User: What is the target, and where does the binder sit?

Expert: It is a TlpA family protein disulfide reductase from Ichthyocystis, possibly just one domain. The site combines an exposed strand, the loop leading into it and nearby helices. The structures here are computer models, so every effect on binding is a prediction rather than a measurement.

User: Here are the target and a 69-residue minibinder.

Target: MVGIDGKLATVRAEPGQVVFSNFWGTWCDSCEKEINLILGLYRDYFPLSVKFVSVAVDSIEDVVVFNKKKMITYPVYVSDISAIRFLLKYGDSSGVLPFTLVAHGRFRRAFVGELKDKAIREFIDKELCLVRKDVGL

Starting binder: MSEKNKEILKEAFKNRTLDDIDFIDGFFDPEENQPKARVHFKDGEVATLIAKDDDEIRQIDFEIDELYN

Predicted starting complex, target first:
């Protein structure tokens, strides 16, 4: 993956960290519709140590313009079509965007299509509750 | 988990251990209108399990450790 600054990046999580990964494109109307939802998730969960990874399956040029227009505050990485192969691994057989993967240890939960605010928040909250139990017996 | 899931896991772990797990994922299958979990092994094999909801998807992950640790 390449950051919007053009540098190659590898995403790493701290042990036990919940990772929220969202795959999208500037050409994707459903992806655009959920941007405010994701901005709200970042505001609320980044301070709780949820790692946010945004992957645009797009050109760097289009992503830079789009991010400025939408005032996106979280880090965005750009990938070519190879990111679709990753989505196929998680059962998104049609490569449908938007696609969200929440990872916690060896566990992954895949959400295909537009997120529902209440549902995704409830899921993240439950995973964070597991982190709290692991640390504070 | 269901007895059907236990039979699927028994076959999948016949020649594998917990160390052979790459990751476990949960998803909603829209064609079957069905929550599911999958155990992905490092050798590329996948065991697919039926779940009734996200809580059971998550519990399957924990129960696999209990069954095969």
């Amino acid at each position: 993956m390449v950051g919007i600054d053009g540098k190659l990046a590898t995403v790493r999580a701290e042990p036990g960290q919940v990772v929220f990964s969202n795959f999208w494109g500037t050409w994707c109307d459903s992806c655009e519709k959920e941007i405010n939802l994701i901005l709200g998730l970042y505001r609320d969960y980044f301070p709780l140590s949820v790692k946010f990874v945004s992957v645009a399956v797009d050109s760097i040029e289009d992503v830079v313009v789009f991010n400025k227009k939408k005032m996106i505050t979280y880090p965005v990485y750009v990938s070519d079509i190879s990111a679709i192969r990753f989505l196929l691994k998680y059962g998104d057989s049609s490569g449908v965007l938007p696609f969200t993967l929440v990872a916690h240890g060896r566990f992954r939960r895949a959400f295909v299509g537009e997120l529902k605010d209440k549902a995704i928040r409830e899921f993240i909250d439950k995973e964070l509750c597991l982190v709290r139990k692991d640390v504070g017996l | 988990m269901s007895e059907k899931n236990k039979e699927i896991l028994k076959e999948a772990f016949k020649n594998r251990t917990l160390d052979d797990i790459d990751f476990i994922d949960g998803f909603f299958d829209p064609e079957e209108n069905q929550p599911k979990a999958r155990v992905h092994f490092k050798d590329g094999e996948v065991a697919t399990l039926i779940a009734k909801d996200d809580d059971e998807i998550r519990q399957i992950d924990f129960e696999i450790d209990e069954l095969y640790n």

How do they meet?

Expert: The binder's first strand pairs with the target's backbone at Arg106, Arg108 and Ala110. Its second helix lies against target Phe107 and Leu130 and forms salt bridges around them. Each variant is compared with the parent sequence, the best design so far.

User: Binder Asp54 and Asp55, in the second helix, form salt bridges with target Arg109 and Lys126, respectively. Should D54N with D55Y go into an affinity-maturation round?

Expert: No, the pair is predicted to undermine binding. Asn54 hydrogen-bonds to Arg109, Tyr55 finds no steady partner, and binder Ile24 gains contact with target Phe107. Giving up both negative charges beside basic residues probably explains the loss.

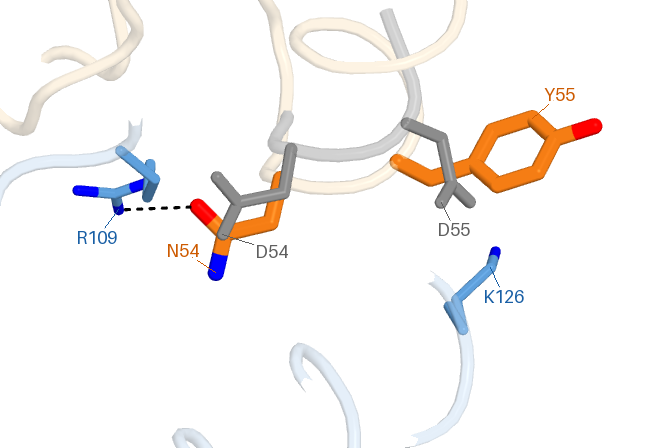
D54N and D55Y by target Arg109 and Lys126, with old side chains gray, new ones orange and target residues blue. Dashes in these pictures mark polar contacts in a single prediction; a bond that most other predictions lack is treated as absent in the text.

User: On the binder's strands, Phe27 grazes target Arg109 and Ala110, and Arg38 grazes Lys89, Tyr90 and Gly91. Does binding rise after F27W and R38A?

Expert: No, predicted binding stays about flat. Trp27 is just as peripheral, and Ala38 has no steady contact. Neither change seems to disturb anything important, and the parent stays.

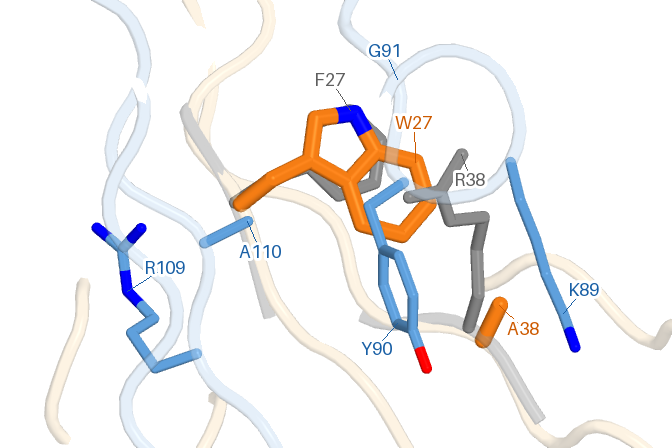
F27W and R38A by target Lys89, Tyr90, Gly91, Arg109 and Ala110.

User: Binder His40, in the second strand, brushes target Lys89. Arg58, in the second helix, rests against target Phe107, Glu127 and Leu130, forming a salt bridge with Glu127. If H40D and R58V were the only differences, would binding remain the same?

Expert: No, it is predicted to decrease sharply, with no reliable placement on the target. Valine lacks arginine's reach and charge, making R58V the likelier cause, though H40D may contribute.

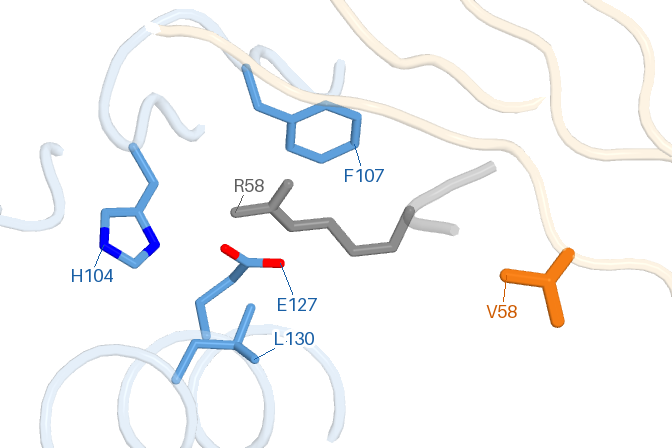
R58V overlaid on the parent's pose, by target Phe107, Glu127 and Leu130.

User: Binder Phe28, in the first strand, skims target Arg109, while Asp55 pairs with Lys126. What happens if we go with F28M and D55N?

Expert: Predicted binding is roughly unchanged, so the parent stands. Met28 still skims Arg109, and Asn55 only brushes Lys126. That salt bridge looks dispensable, suggesting the earlier loss owes more to D54N or to tyrosine at 55.

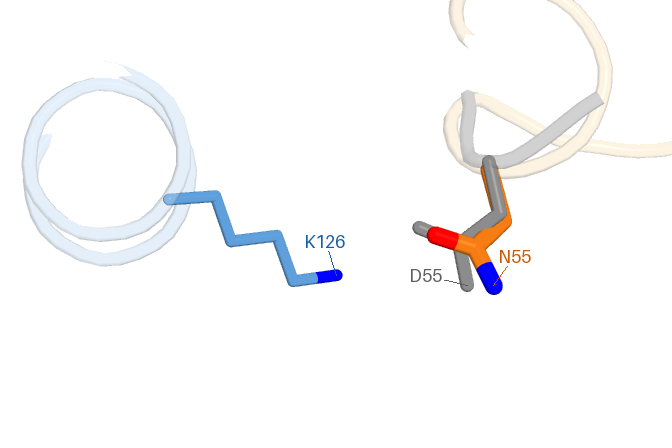
D55N by target Lys126.

User: Binder Arg58 pairs with target Glu127, and Asp65, along the same helix, with Arg106. Do R58G and D65E reduce the binder's hold?

Expert: Yes, the predicted hold is greatly reduced, and the binding arrangement becomes uncertain. Glutamate keeps the charge at 65, whereas glycine removes the side chain at 58 and tends to destabilize helices, so suspicion falls mainly there.

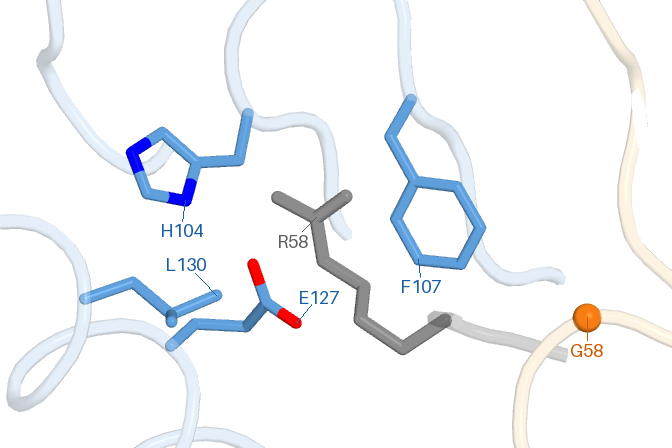
R58G overlaid on the parent's pose, by target Phe107, Glu127 and Leu130.

User: Binder Asp25, in the first strand, lies against target Arg108. Leu67, in the second helix, has no steady contact. How would binding shift with D25L and L67E?

Expert: It is predicted to strengthen, and this variant becomes the parent sequence. Leu25 nestles against target Tyr90 as well as Arg108, and binder Ile24 picks up Phe107. Leucine plausibly suits the aromatic ring and arginine's hydrocarbon stem. Glu67 stays off the target, but an indirect contribution is possible.

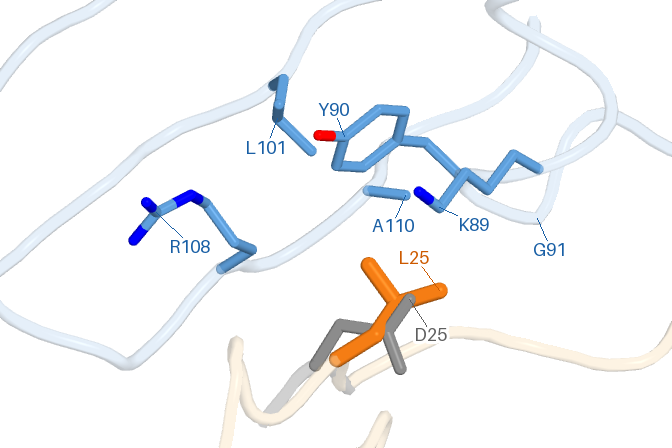
D25L by target Tyr90, Leu101 and Arg108.

User: Binder Asn5 and Glu7, in the first helix, have no steady target contact, while Ile57, in the second, leans on target Phe107. Should N5D, E7K and I57Q go into affinity maturation?

Expert: No, together they are predicted to undermine binding severely, leaving no dependable model of the complex. Only I57Q alters a contact, but that alone does not make it the cause.

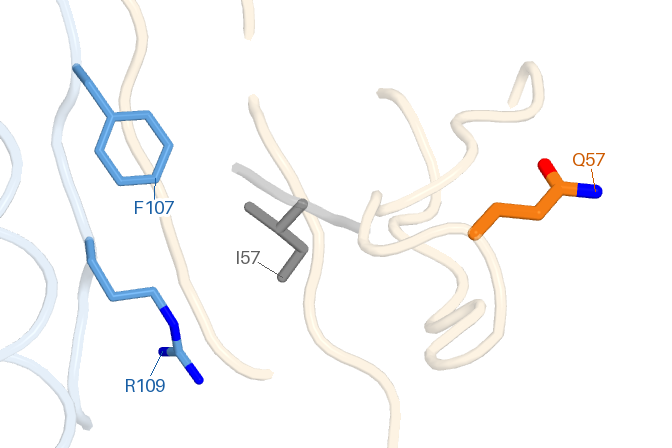
I57Q overlaid on the parent's pose, by target Phe107 and Arg109.

User: In the binder's second helix, Asp55 pairs with target Lys126, Ile57 touches Phe107, and Arg58 touches Phe107 and pairs with Glu127. Does binding rise after D55Y, I57F and R58S?

Expert: No, predicted binding falls steeply, and the binder has no clear position. Losing Arg58 is again a plausible reason, although the new aromatic rings could also fit poorly.

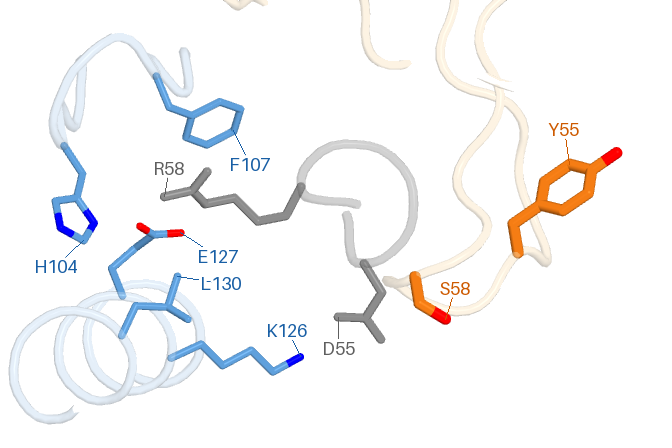
R58S and D55Y overlaid on the parent's pose, by target Phe107, Lys126, Glu127 and Leu130.

User: Binder Glu11 in the first helix, Arg16 in a loop and Gln59 in the second helix all lack steady target contacts. With only E11K, R16K and Q59E, would binding remain the same?

Expert: No, it is predicted to decrease greatly, with no trustworthy placement. The contacts do not explain this; an effect on the binder's own fold is one possibility.

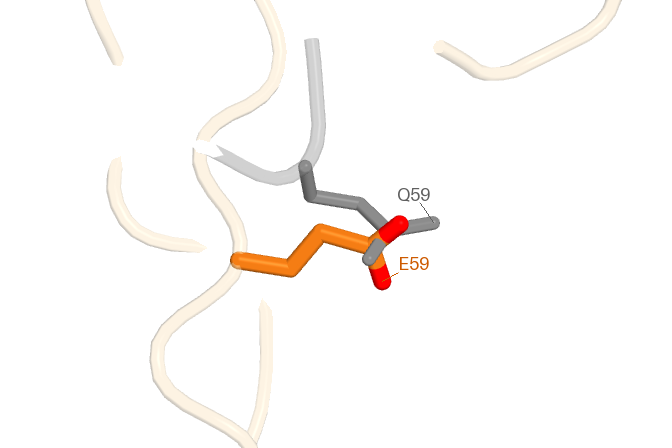
Q59E overlaid on the parent's pose, with no target residue close enough to draw.

User: Binder Phe23, in the first strand, sits against target Lys89, Tyr90 and Arg108. Ile64, in the second helix, grazes Arg106. What happens with F23D and I64N?

Expert: Predicted binding gets much weaker, and the docking is unresolved. Aspartate probably cannot replace the ring's broad nonpolar surface, and asparagine may support the helix less well than isoleucine.

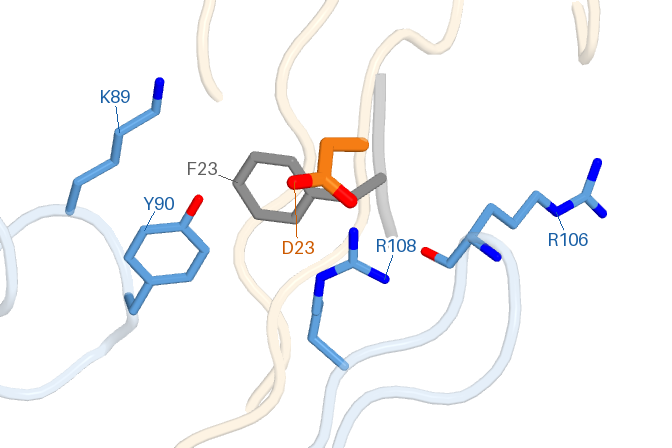
F23D overlaid on the parent's pose, by target Lys89, Tyr90, Arg106 and Arg108.

User: The binder's loop residues Arg16 and Lys42 have no steady target contact, and Ile57 leans on target Phe107. Do R16K, K42I and I57Q reduce the hold?

Expert: Yes, the predicted hold is far weaker, with no convincing bound arrangement. Both R16K and I57Q have appeared in other large losses, but always in company, so the cause remains open.

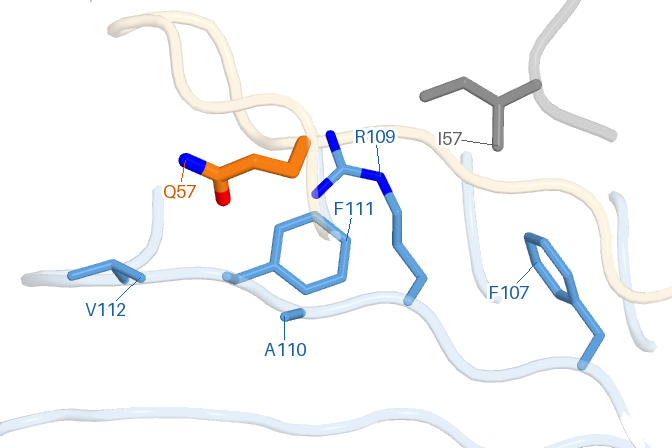
I57Q overlaid on the parent's pose, by target Phe107, Arg109 and Ala110.

User: Binder Gly26, in the first strand, makes backbone hydrogen bonds with target Arg108 and Ala110, while Ile64 grazes Arg106. How would binding shift with G26M and I64E?

Expert: It is predicted to weaken greatly, and the binder's position is uncertain. Methionine may crowd the paired strands where glycine lets them approach closely. The new charge at 64 could also matter.

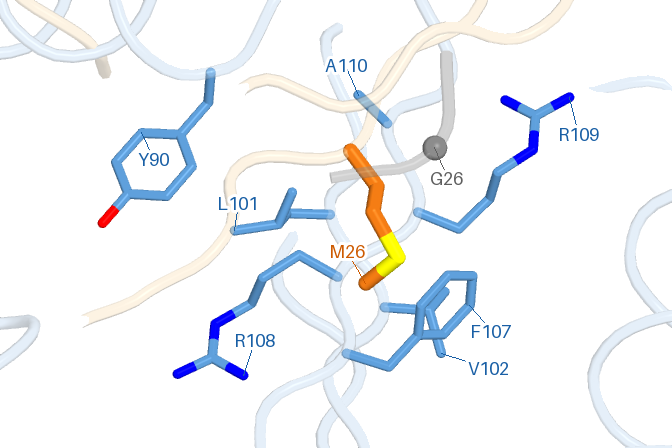
G26M overlaid on the parent's pose, by target Tyr90, Leu101, Arg108 and Ala110.

User: Binder Phe27 grazes target Arg109 and Ala110, and Phe62, in the second helix, rests on Leu130. Should F27N and F62L go into affinity maturation?

Expert: No, they are predicted to undermine binding badly. Asn27 keeps the glancing contacts, but Leu62 no longer steadily reaches Leu130. That lost hydrophobic contact may be responsible, or position 27 may need a ring, since tryptophan is tolerated there.

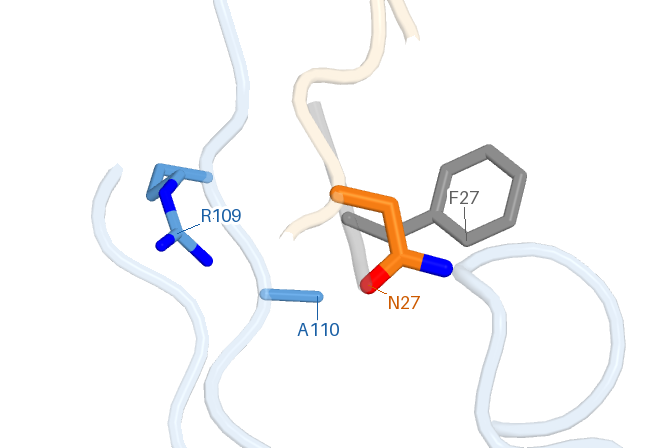
F27N by target Arg109 and Ala110.

User: Binder Ile24 pairs its backbone with target Arg106 and Arg108 and touches Arg106 and Phe107. Leu25 touches Tyr90 and Arg108, and Ile64 grazes Arg106. Does binding rise after I24Y, L25V and I64V?

Expert: No, predicted binding falls sharply, without a reliable complex. Tyrosine may be too bulky and valine at 25 too short, though the changes cannot be separated.

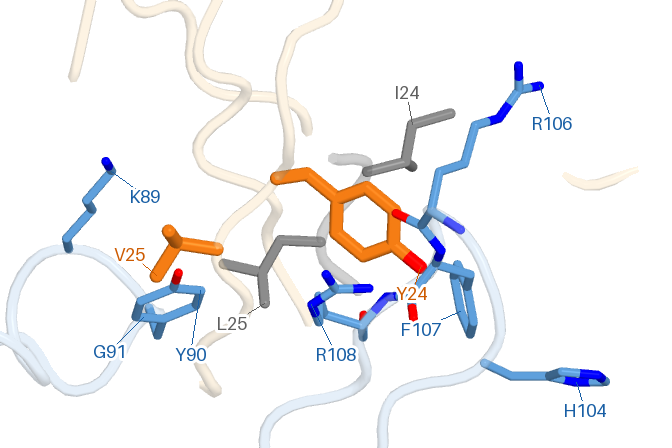
I24Y and L25V overlaid on the parent's pose, by target Tyr90, Arg106, Phe107 and Arg108.

User: Binder Ile21, in a loop, lies against target Arg106, which Ile64 also brushes. With only I21T and I64L, would binding remain the same?

Expert: No, a large decrease is predicted, with no settled placement. Threonine offers less nonpolar surface to the arginine's stem. Every variant altering Ile64 also fares badly, so its shape may matter too.

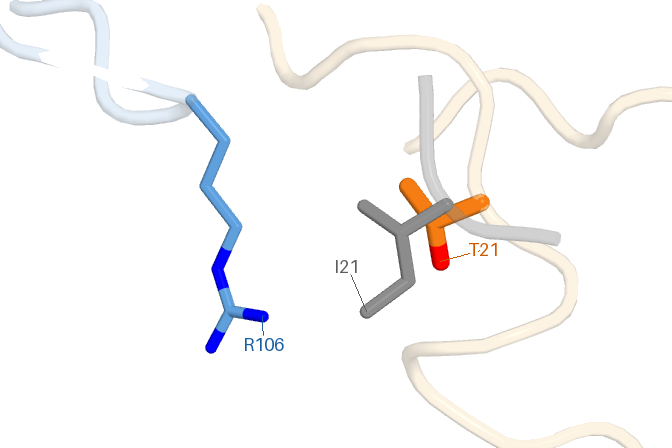
I21T overlaid on the parent's pose, by target Arg106.

User: Binder Glu11 and third-strand Ile50 have no steady target contact, while Ile57 leans on target Phe107. What happens with E11K, I50E and I57Q?

Expert: Predicted binding improves, making this the parent sequence. Gln57 trades the Phe107 contact for a hydrogen bond to target Arg109, and binder Asp61 now also nestles against Arg106. Lys11 and Glu50 make no steady contact. The hydrogen bond may help, but I57Q and E11K each appear in large predicted losses too, so the credit belongs to the combination.

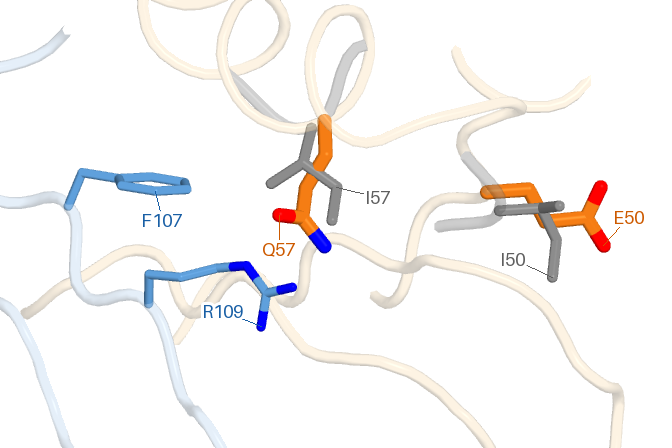
I57Q and I50E by target Phe107 and Arg109.

User: The binder's loop residue Leu18 brushes target Arg106, while Asp54 and Asp65 form salt bridges with Arg109 and Arg106, respectively. Do L18I, D54T and D65A reduce the hold?

Expert: Yes, the predicted hold drops greatly, and no placement is dependable. Removing the acidic partners of both arginines is the likeliest explanation.

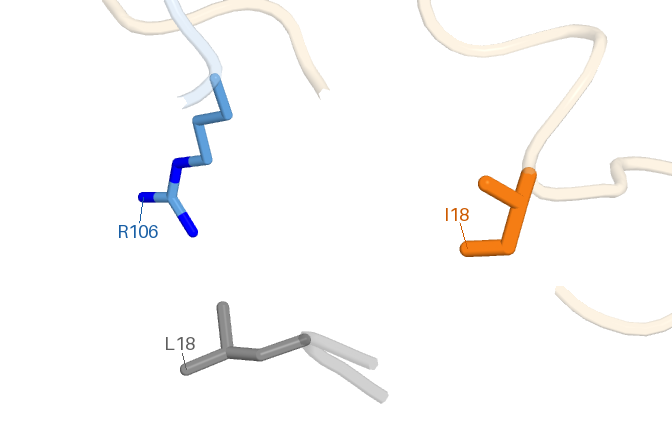
L18I overlaid on the parent's pose, by target Arg106.

User: Binder Gly26 pairs with the target's backbone at Arg108 and Ala110, and Arg58 touches Phe107 and forms a salt bridge with Glu127. How would binding shift with G26L and R58Q?

Expert: It is predicted to weaken severely, leaving the arrangement uncertain. Leucine may crowd the strand pairing, and glutamine cannot form the salt bridge. Either could suffice.

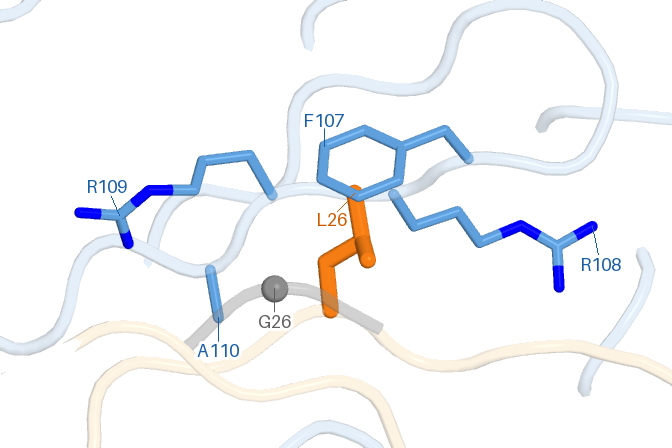
G26L overlaid on the parent's pose, by target Phe107, Arg108, Arg109 and Ala110.

User: Which design is best overall?

Expert: The one carrying D25L and L67E plus E11K, I50E and I57Q. Its predicted binding is far better than the start's, and its interface is modeled with confidence.

Final binder: MSEKNKEILKKAFKNRTLDDIDFILGFFDPEENQPKARVHFKDGEVATLEAKDDDEQRQIDFEIDEEYN

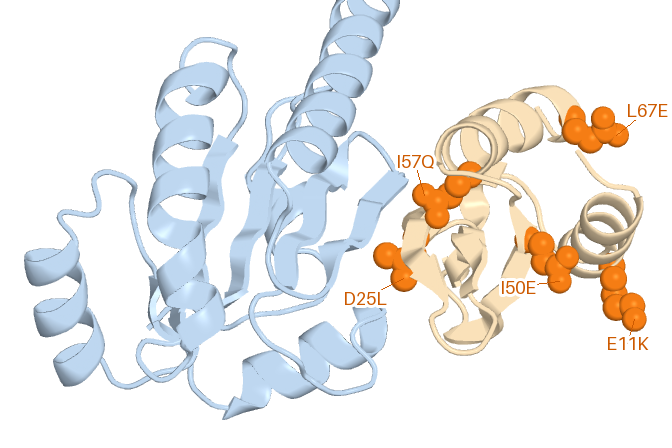
The final complex, with the target pale blue, the binder pale orange and side chains that differ from the start as orange spheres.

User: What does this target want from a binder?

Expert: The predictions favor a strand that pairs with the target's backbone through binder Ile24 and Gly26, with no bulky side chain at 26. Around it they favor nonpolar residues: Ile21 and Ile24 against target Arg106, and Phe23 and Leu25 against Tyr90 and Arg108.

On the binder's helix, they favor a long, positive Arg58 for target Phe107 and Glu127, an aromatic Phe62 for Leu130, and acids at 54 for Arg109 and at 61 and 65 for Arg106. Gln57 suits Arg109 in the variant that also has Lys11 and Glu50. Binder positions 28, 38 and 55 appear to allow some variation.

The predictions argue against replacing Arg58, Gly26 or Ile64, stripping the arginines' acidic partners, or assuming that residues off the interface are free to change. Since every variant combines changes, each single-position preference remains an inference.